The target was a DUF4377 domain-containing protein from Bacteroidota, and the sequence used may represent just one domain of it. The binder was a nanobody (VHH) of 118 residues.

Target sequence: MRKYLFSALLLALVAVVSCNKDKNLVKATVVDTGDLASGGCGYLLKLEGEDKPVRPSNLPTAYMHEGFKVKVKFDRDGGGEVCSIYPKYDFIEIIQLTIIKPDLD

Starting nanobody: QVKLEESGGGLVQAGGSLRLSCAASGSTSNILPIGWFRQAPGKEREFVADILVSLGITYYADSVKGRFTIYRDNYKNTVYLQMNSLKPEDTAVYYCNAIDRYSRKDYWGQGTQVTVSS

Structure prediction before any mutation:
């Protein structure tokens, strides 16, 4: 009973190592470029393996922290807009998140 | 309220290297990107590279990617541009630029000349 619950907790802790289940997720860092209403580019995701950051249209408030490490899955249709701050005067693609979770690795 | 002071420009032969420095002073707590633009005679000012100083994340123009490296000194509010494998087409005045992420105020240095002889 308690021994099996402790073993299940240990398996759950080892299942955090189940980063293998996360292989279809993209690692990213949250970037705070200032609020859109104030003329910033909003919260961006710097995706591992891509040079340009993207802006999630649906970033949950819990993830709105500069430097937060996340793993994401998302849809993209190529739409976006010009950002005047970062990258300066560059097109920022807008994406729709389908999965987001902390990157604890 | 932010002052940028550039240094490190000069004359160098093609294939050579230079390191530019940009020292930021004043009210820098809201500065997010510090970076470099350049302007050759008769041309528009163009983006070179920047770094998000709080995160260390970098972005480069395609024309300099692989040859230039931007980095910062965490202790001195100084951003460096290491320019390797220089070409005559890199000849320009290089300007440091910083942006306050909330006010969107741009700050510019005075410029430093880089001349690459063939």
């Amino acid at each position: 009973m308690r021994k099996y619950l402790f073993s299940a907790l240990l398996l759950a802790l080892v299942a955090v190592v189940s980063c293998n289940k996360d292989k279809n997720l993209v690692k990213a860092t949250v970037v705070d470029t200032g609020d859109l209403a104030s003329g910033g580019c909003g919260y961006l995701l710097k995706l591992e393996g891509e040079d340009k950051p993207v802006r999630p249209s649906n970033l949950p408030t819990a993830y709105m922290h500069e430097g937060f490490k996340v793993k994401v899955k998302f849809d993209r249709d190529g739409g976006g807009e010009v950002c005047s701050i970062y990258p300066k005067y560059d097109f920022i693609e807008i994406i729709q998140l389908t999965i987001i979770k902390p990157d604890l690795d | 309220q932010v002052k940028l002071e550039e240094s490190g420009g000069g004359l160098v032969q093609a294939g050579g290297s230079l390191r530019l420095s940009c020292a930021a002073s004043g009210s820098t707590s809201n500065i997010l990107p510090i970076g470099w633009f350049r302007q050759a005679p008769g041309k528009e000012r163009e983006f070179v590279a920047d770094i998000l100083v709080s995160l260390g994340i970098t972005y480069y123009a395609d024309s300099v990617k692989g040859r230039f490296t931007i980095y910062r000194d965490n202790y001195k509010n100084t951003v460096y541009l290491q320019m390797n494998s220089l070409k005559p087409e890199d000849t320009a005045v290089y300007y440091c630029n910083a942006i306050d992420r909330y006010s969107r105020k741009d700050y510019w240095g005075q410029g430093t000349q880089v001349t690459v002889s063939s």

Residues are numbered sequentially along each chain, with no antibody numbering scheme. Every structure here, and every gain or loss of binding, was computed rather than measured.

The site was built mostly from strands and loops. One part ran from the target's V31 through D32 and T33 to G39, with the acidic E66 nearby. Another ran from I85 to D90, mixing the greasy surfaces of I85, Y86 and P87 with the charges of K88 and D90. The target's K46, D51 and K52 added further charge. The nanobody met this surface with all three CDR loops and some framework residues.

The first mutant combined L52R in CDR2 with D106W in CDR3. The binder's L52 had rested against the target's V31 and Y86, while D106 formed a salt bridge with the target's K88. The variant looked like a far worse binder than the starting design in the prediction. It could not be placed reliably on the target. A charge in a greasy spot and a lost ion pair were both plausible costs, but their effects could not be separated.

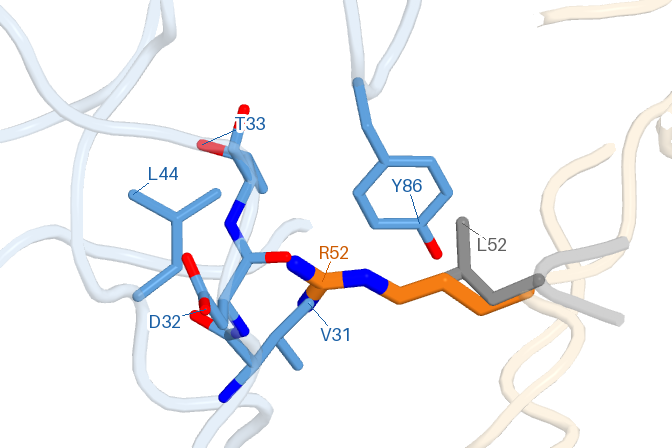
L52R near the target's V31 and Y86, with the variant laid onto the earlier design's pose; in the close-ups, old side chains are gray, new ones orange and target residues blue. Only one of the repeated predictions is pictured each time, with dashes for its possible hydrogen bonds; only those that persist from model to model count as bonds in the text.

Next came I57V and T58W, both in CDR2. I57 had leaned on the target's K46, and T58 only grazed its Y86. Applied to this binder, the pair was predicted to be detrimental to binding. No dependable binding position emerged. Valine may have fallen short of K46, or tryptophan may have been too bulky for its surroundings.

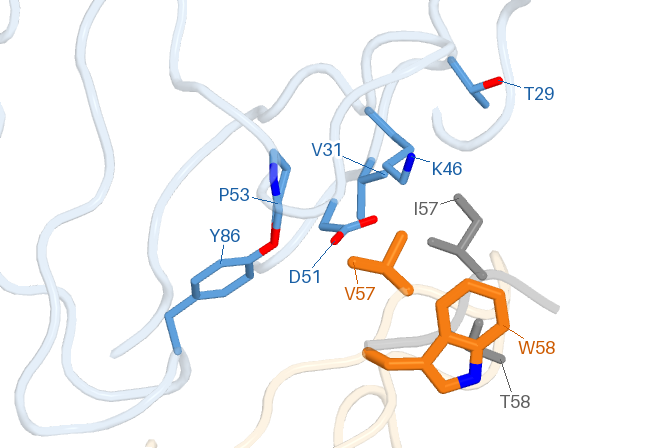
I57V and T58W, with target residues including K46 and Y86.

Another mutant paired P33Y in CDR1 with I99S in CDR3. Both original residues touched the target's I85, and I99 also reached its K88. These edits gave a compromised predicted affinity. The modelled arrangement was uncertain, but both edits altered the nonpolar cover over I85, one adding a large ring and the other substituting a small polar group. Either could have spoiled the fit.

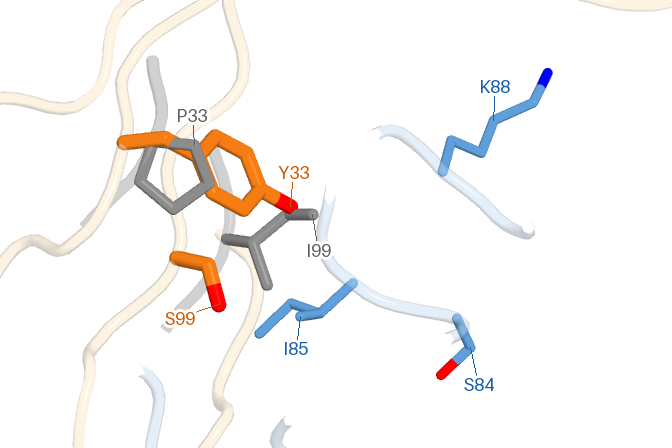
P33Y and I99S beside the target's S84, I85 and K88.

L52F and L55K changed the CDR2 leucines that shared the target's V31. L52 also contacted the target's Y86, and L55 its E66. Compared with the starting design, this mutant showed a large loss of computed affinity. It had no well-defined place on the target. A lysine near E66 might sound attractive, but it may have made a poor partner for V31, and phenylalanine may not have fitted the space a leucine left.

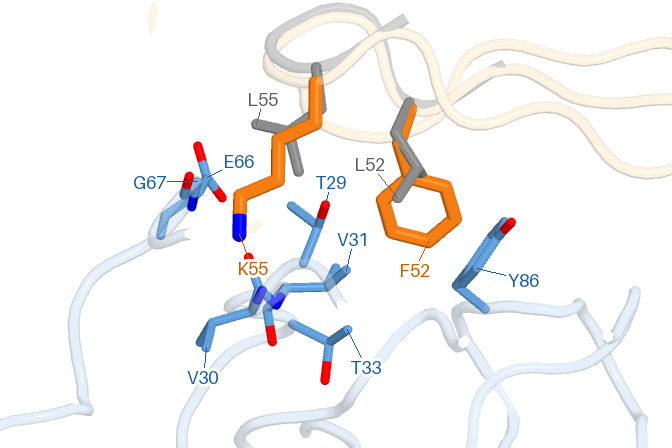
L52F and L55K near the target's V31, E66 and Y86, with the variant laid onto the earlier design's pose.

R104Q changed a CDR3 arginine that hydrogen-bonded to the backbone of the target's G39 and lay against G39 and I85. The modelled variant looked like a far better binder than the starting design, and it became the best design so far. Glutamine stayed against G39 without the hydrogen bond or the I85 contact, so the contacts did not explain the gain. Perhaps a shorter, neutral side chain was cheaper to tuck against this loop, which offered no charged partner for arginine.

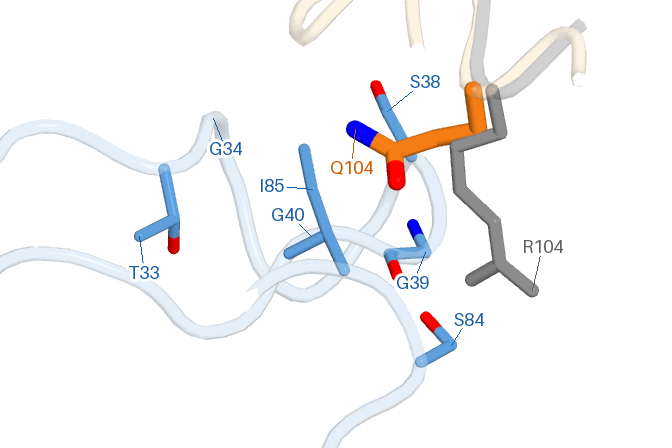
R104Q with target residues including S38, G39, G40 and I85.

With Q104 carried forward, the next mutant added R101K and Y102I in CDR3. R101 had hydrogen-bonded to the backbone of the target's D32 and formed a salt bridge with its E66. Y102 had hydrogen-bonded to D32 and touched the target's G34. Together, the edits were predicted to weaken binding. Lysine kept the backbone bond, moved its salt bridge to D32 and touched the target's T33, while the binder's Q104 picked up I85. Isoleucine made no lasting contact. Losing the link to E66, the tyrosine's hydroxyl or both may have been responsible.

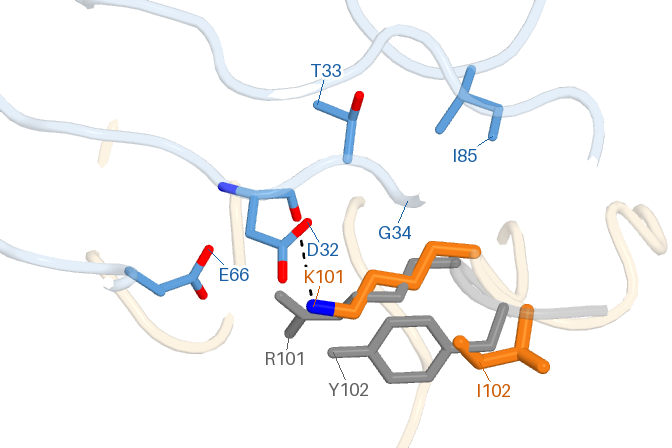
R101K and Y102I among the target's D32, T33, G34, E66 and I85.

T58N and Q104F followed. T58 had only brushed the target's Y86, and Q104 sat against its G39. Introduced into the binder, they sharply reduced the expected affinity. Asparagine held no steady contact, while phenylalanine spread across the target's S38, G39, G40 and I85. Elsewhere, the binder's P33 lost I85, F37 lost K88 and Y59 lost its hydrogen bond to D90. The ring may have gained local contact by shifting the whole nanobody, although T58N could also have contributed.

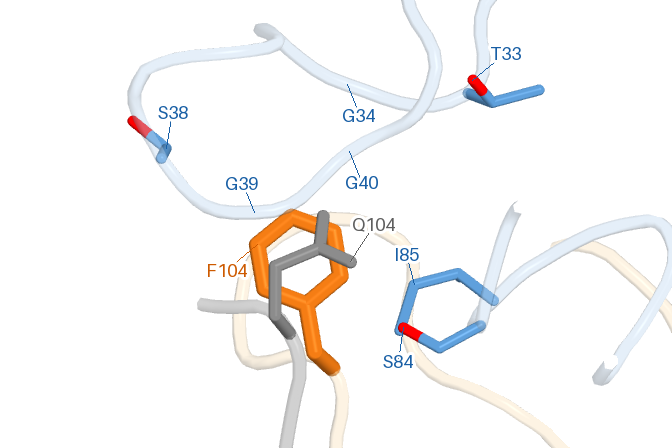
Q104F with target residues including S38, G39, G40 and I85.

The next mutant joined D50E in CDR2 with Y102I. D50 had rested on the target's Y86, and Y102 had engaged its D32 and G34. Compared with the best design so far, it showed a steep drop in predicted affinity. Glutamate only skimmed the target's Y86 and P87, and isoleucine hardly reached its S38. The binder's F37 and I99 both lost K88, and Y59 lost the target's K52. The interface seemed to have loosened broadly, and neither edit could be blamed alone.

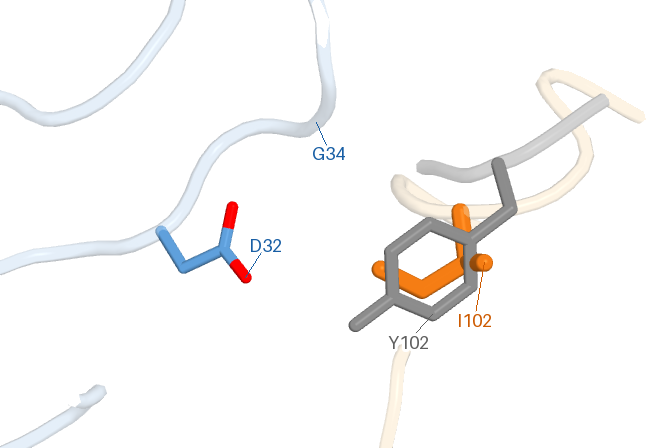
Y102I beside the target's D32 and G34.

R101Y was tried by itself, replacing the arginine that linked the target's D32 backbone to its E66. The variant was computed to be a much worse binder than the best design so far. Its position on the target was unresolved. Tyrosine can donate a hydrogen bond, but it probably could not stand in for a flexible positive side chain between acidic residues.

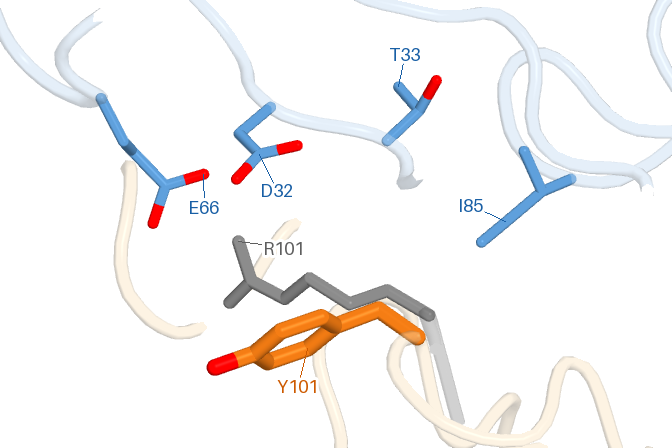
R101Y near the target's D32 and E66, with the variant laid onto the earlier design's pose.

R101K was then made alone, on the same arginine bridging the target's D32 and E66. It was predicted to be detrimental to binding. Lysine formed a salt bridge with D32, but the backbone bond and the link to E66 were gone. The binder's Y102 also lost its hydrogen bond to D32, and P33 lost the target's I85. In this setting, lysine apparently supplied the charge without reproducing the network held by arginine's broad, forked tip.

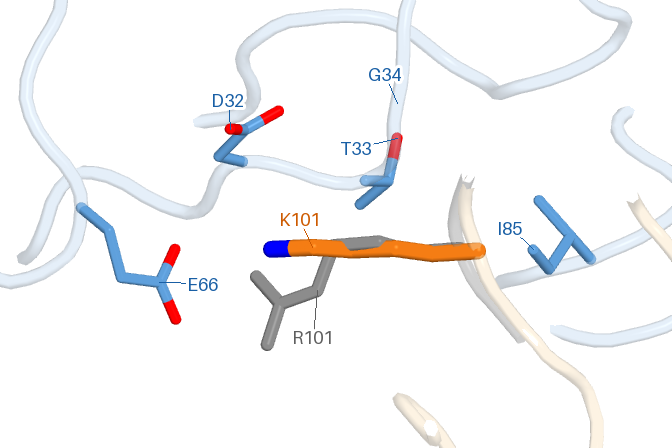
R101K with the target's D32, T33, G34, E66 and I85.

R101N put a short amide in place of that arginine and its bonds to the target's D32 and E66. The edit left the modelled affinity severely compromised. No trustworthy complex was obtained. Asparagine is polar, but it likely lacked both the reach and the charge that this acidic patch favored.

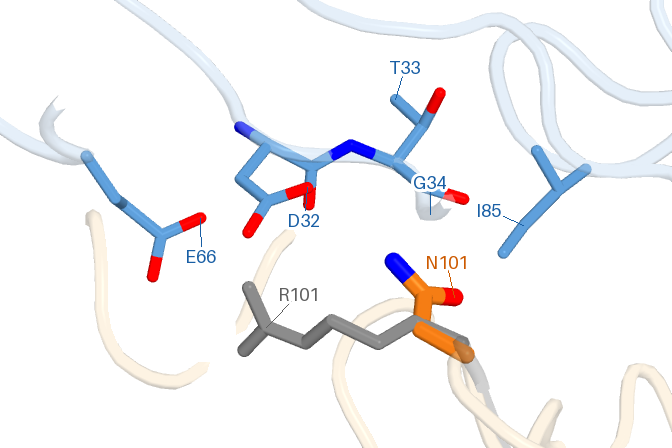
R101N near the target's D32 and E66, with the variant laid onto the earlier design's pose.

S54I changed a CDR2 serine that hydrogen-bonded to the target's E66. Against the best design so far, this mutant showed a large predicted loss of affinity. Isoleucine made only glancing contact with E66. The likely cost was taking a hydrogen-bond donor away from a carboxylate and leaving a greasy group beside it.

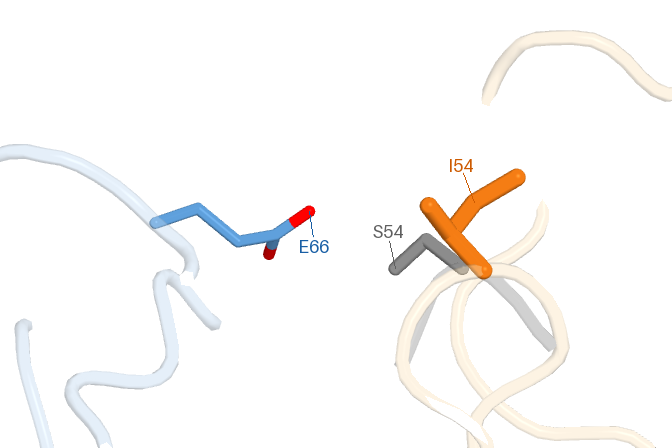
S54I next to the target's E66.

L55I moved the branch point of the neighboring leucine, which lay against the target's V31 and E66. In the prediction, the variant looked like a far poorer binder than the best design so far. Isoleucine kept V31 but not E66. The binder's P33 slid from the target's I85 to Y86, Q104 gained I85, F37 lost K88 and L52 lost V31. Branching closer to the backbone seemed enough to reseat the interface, suggesting that shape mattered here as well as greasiness.

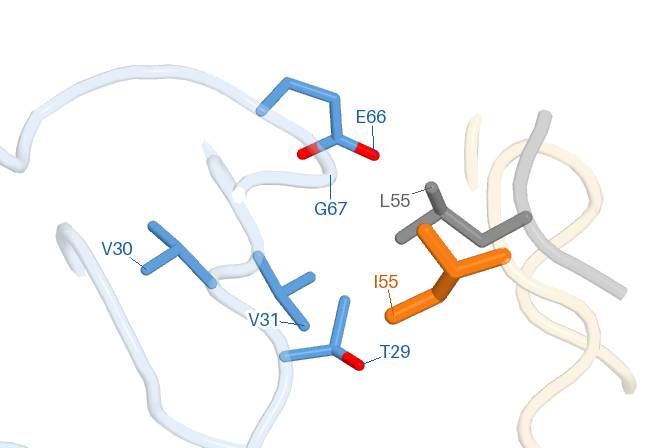
L55I with target residues including V31, E66 and G67.

L32F and P33F put adjacent aromatic rings into CDR1, where L32 had touched the target's T33 and P33 its I85. The pair was expected to be strongly detrimental to binding. F32 reached T33 and I85, and F33 lay on the target's Y86. In CDR2, however, L52 lost Y86, L55 traded V31 for G67, and Y59 lost its hydrogen bond to D90. The added bulk may have pushed CDR2 out of place, and removing proline could also have changed CDR1's shape.

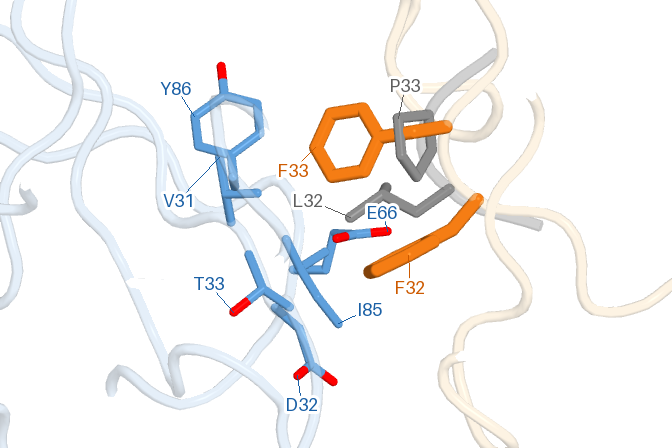
L32F and P33F with target residues including T33, I85 and Y86.

R101S returned to the arginine that bonded to the target's D32 backbone and E66. It gave a greatly reduced computed affinity. The nanobody again had no settled position on the target. As with tyrosine and asparagine, the result suggested that a neutral hydrogen-bonding group was no substitute for a positive charge here.

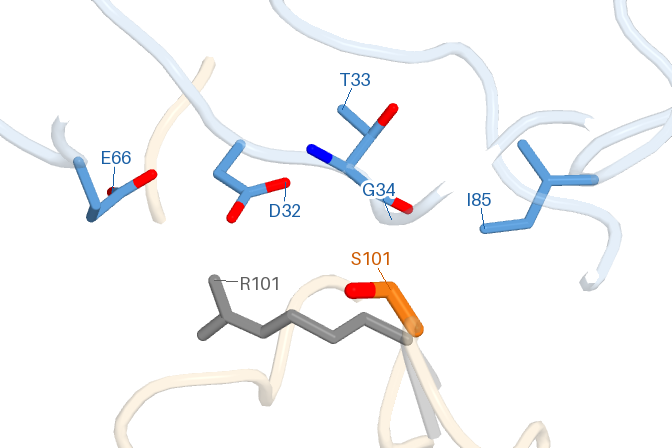
R101S with the target's D32, T33, G34, E66 and I85.

D50E and R101K were then combined. D50 had rested on the target's Y86, and R101 had linked its D32 backbone and E66. This mutant showed a gain in predicted affinity and became the best design so far. E50 kept Y86 and reached the target's K88, lying against it and forming both a salt bridge and a hydrogen bond to its backbone. K101 formed a salt bridge with D32 and lay along D32, T33 and G34. The binder's F47 gained K88, I57 gained Y86 and Y59 pressed against D90, while L52 lost V31, Y59 lost D51 and I99 lost K88.

Since R101K alone had been unfavorable, D50E made the difference in this pairing, probably because its extra methylene brought the carboxylate within reach of K88. Yet D50E had formed no such bridge alongside Y102I and was never tested alone, so its benefit may depend on the residues around it.

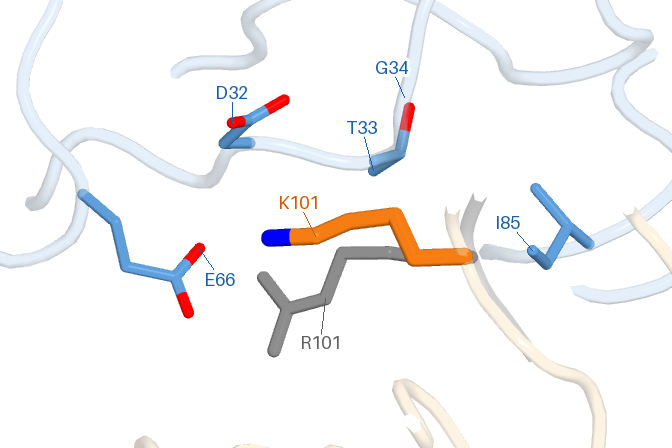
R101K alongside the target's D32, T33, G34, E66 and I85.

On this new background came E50F and Q104I. E50 had engaged the target's Y86 and K88, and Q104 lay against its S38 and G39. The modelled variant looked like a far worse binder than the best design so far. It could not be positioned with confidence. Phenylalanine could not keep the salt bridge to K88, and isoleucine brought a branched, greasy group to a loop with exposed backbone. Either or both may have caused the drop.

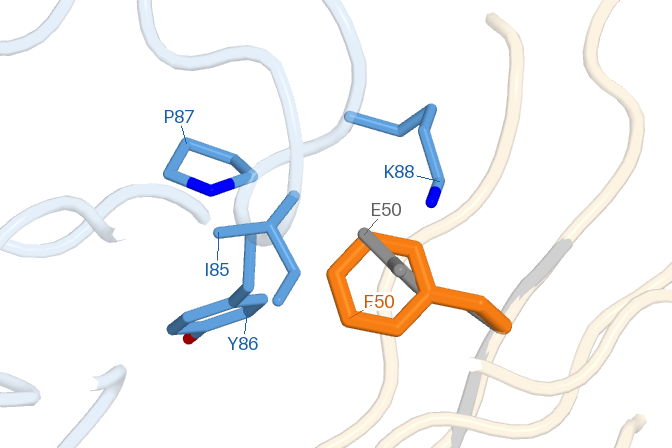
E50F near the target's I85, Y86, P87 and K88, with the variant laid onto the earlier design's pose.

The best design overall carried D50E, R101K and R104Q. It was predicted to bind far better than the starting nanobody, and its interface was modelled with confidence.

Final nanobody: QVKLEESGGGLVQAGGSLRLSCAASGSTSNILPIGWFRQAPGKEREFVAEILVSLGITYYADSVKGRFTIYRDNYKNTVYLQMNSLKPEDTAVYYCNAIDKYSQKDYWGQGTQVTVSS

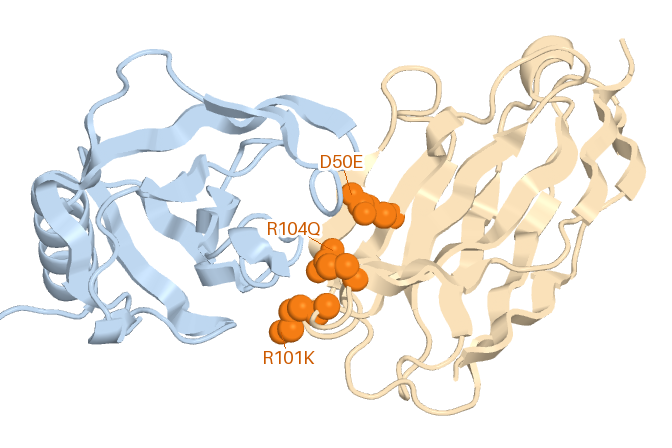
The whole final complex, with the target in pale blue, the binder in pale orange and the side chains that differ from the start as orange spheres.

For this target, the predictions favored well-placed charges around a snug nonpolar center. They favored a positive side chain at binder position 101, facing the target's acidic D32 and E66: arginine when position 50 was aspartate, or lysine together with a glutamate that reached the target's K88. At binder position 104, neutral glutamine suited the target's S38 and G39 much better than arginine. Position 54 favored a small hydrogen-bond donor toward the target's E66, and position 55 the particular shape of leucine against V31 and E66.

The rest of the modelled interface rested on the binder's L32 against T33, P33 and I99 against I85, L52 and I57 against Y86, and F37 and F47 against K88. The binder's Y59 hydrogen-bonded to D90, and its K65 paired with D51. These positions were changed only in pairs or not at all, so their individual needs are less certain. The predictions argued against a neutral residue at binder position 101, a greasy one at 54 and isoleucine at 55. Every mutant that introduced an aromatic ring also fared worse, even when the ring itself touched more of the target.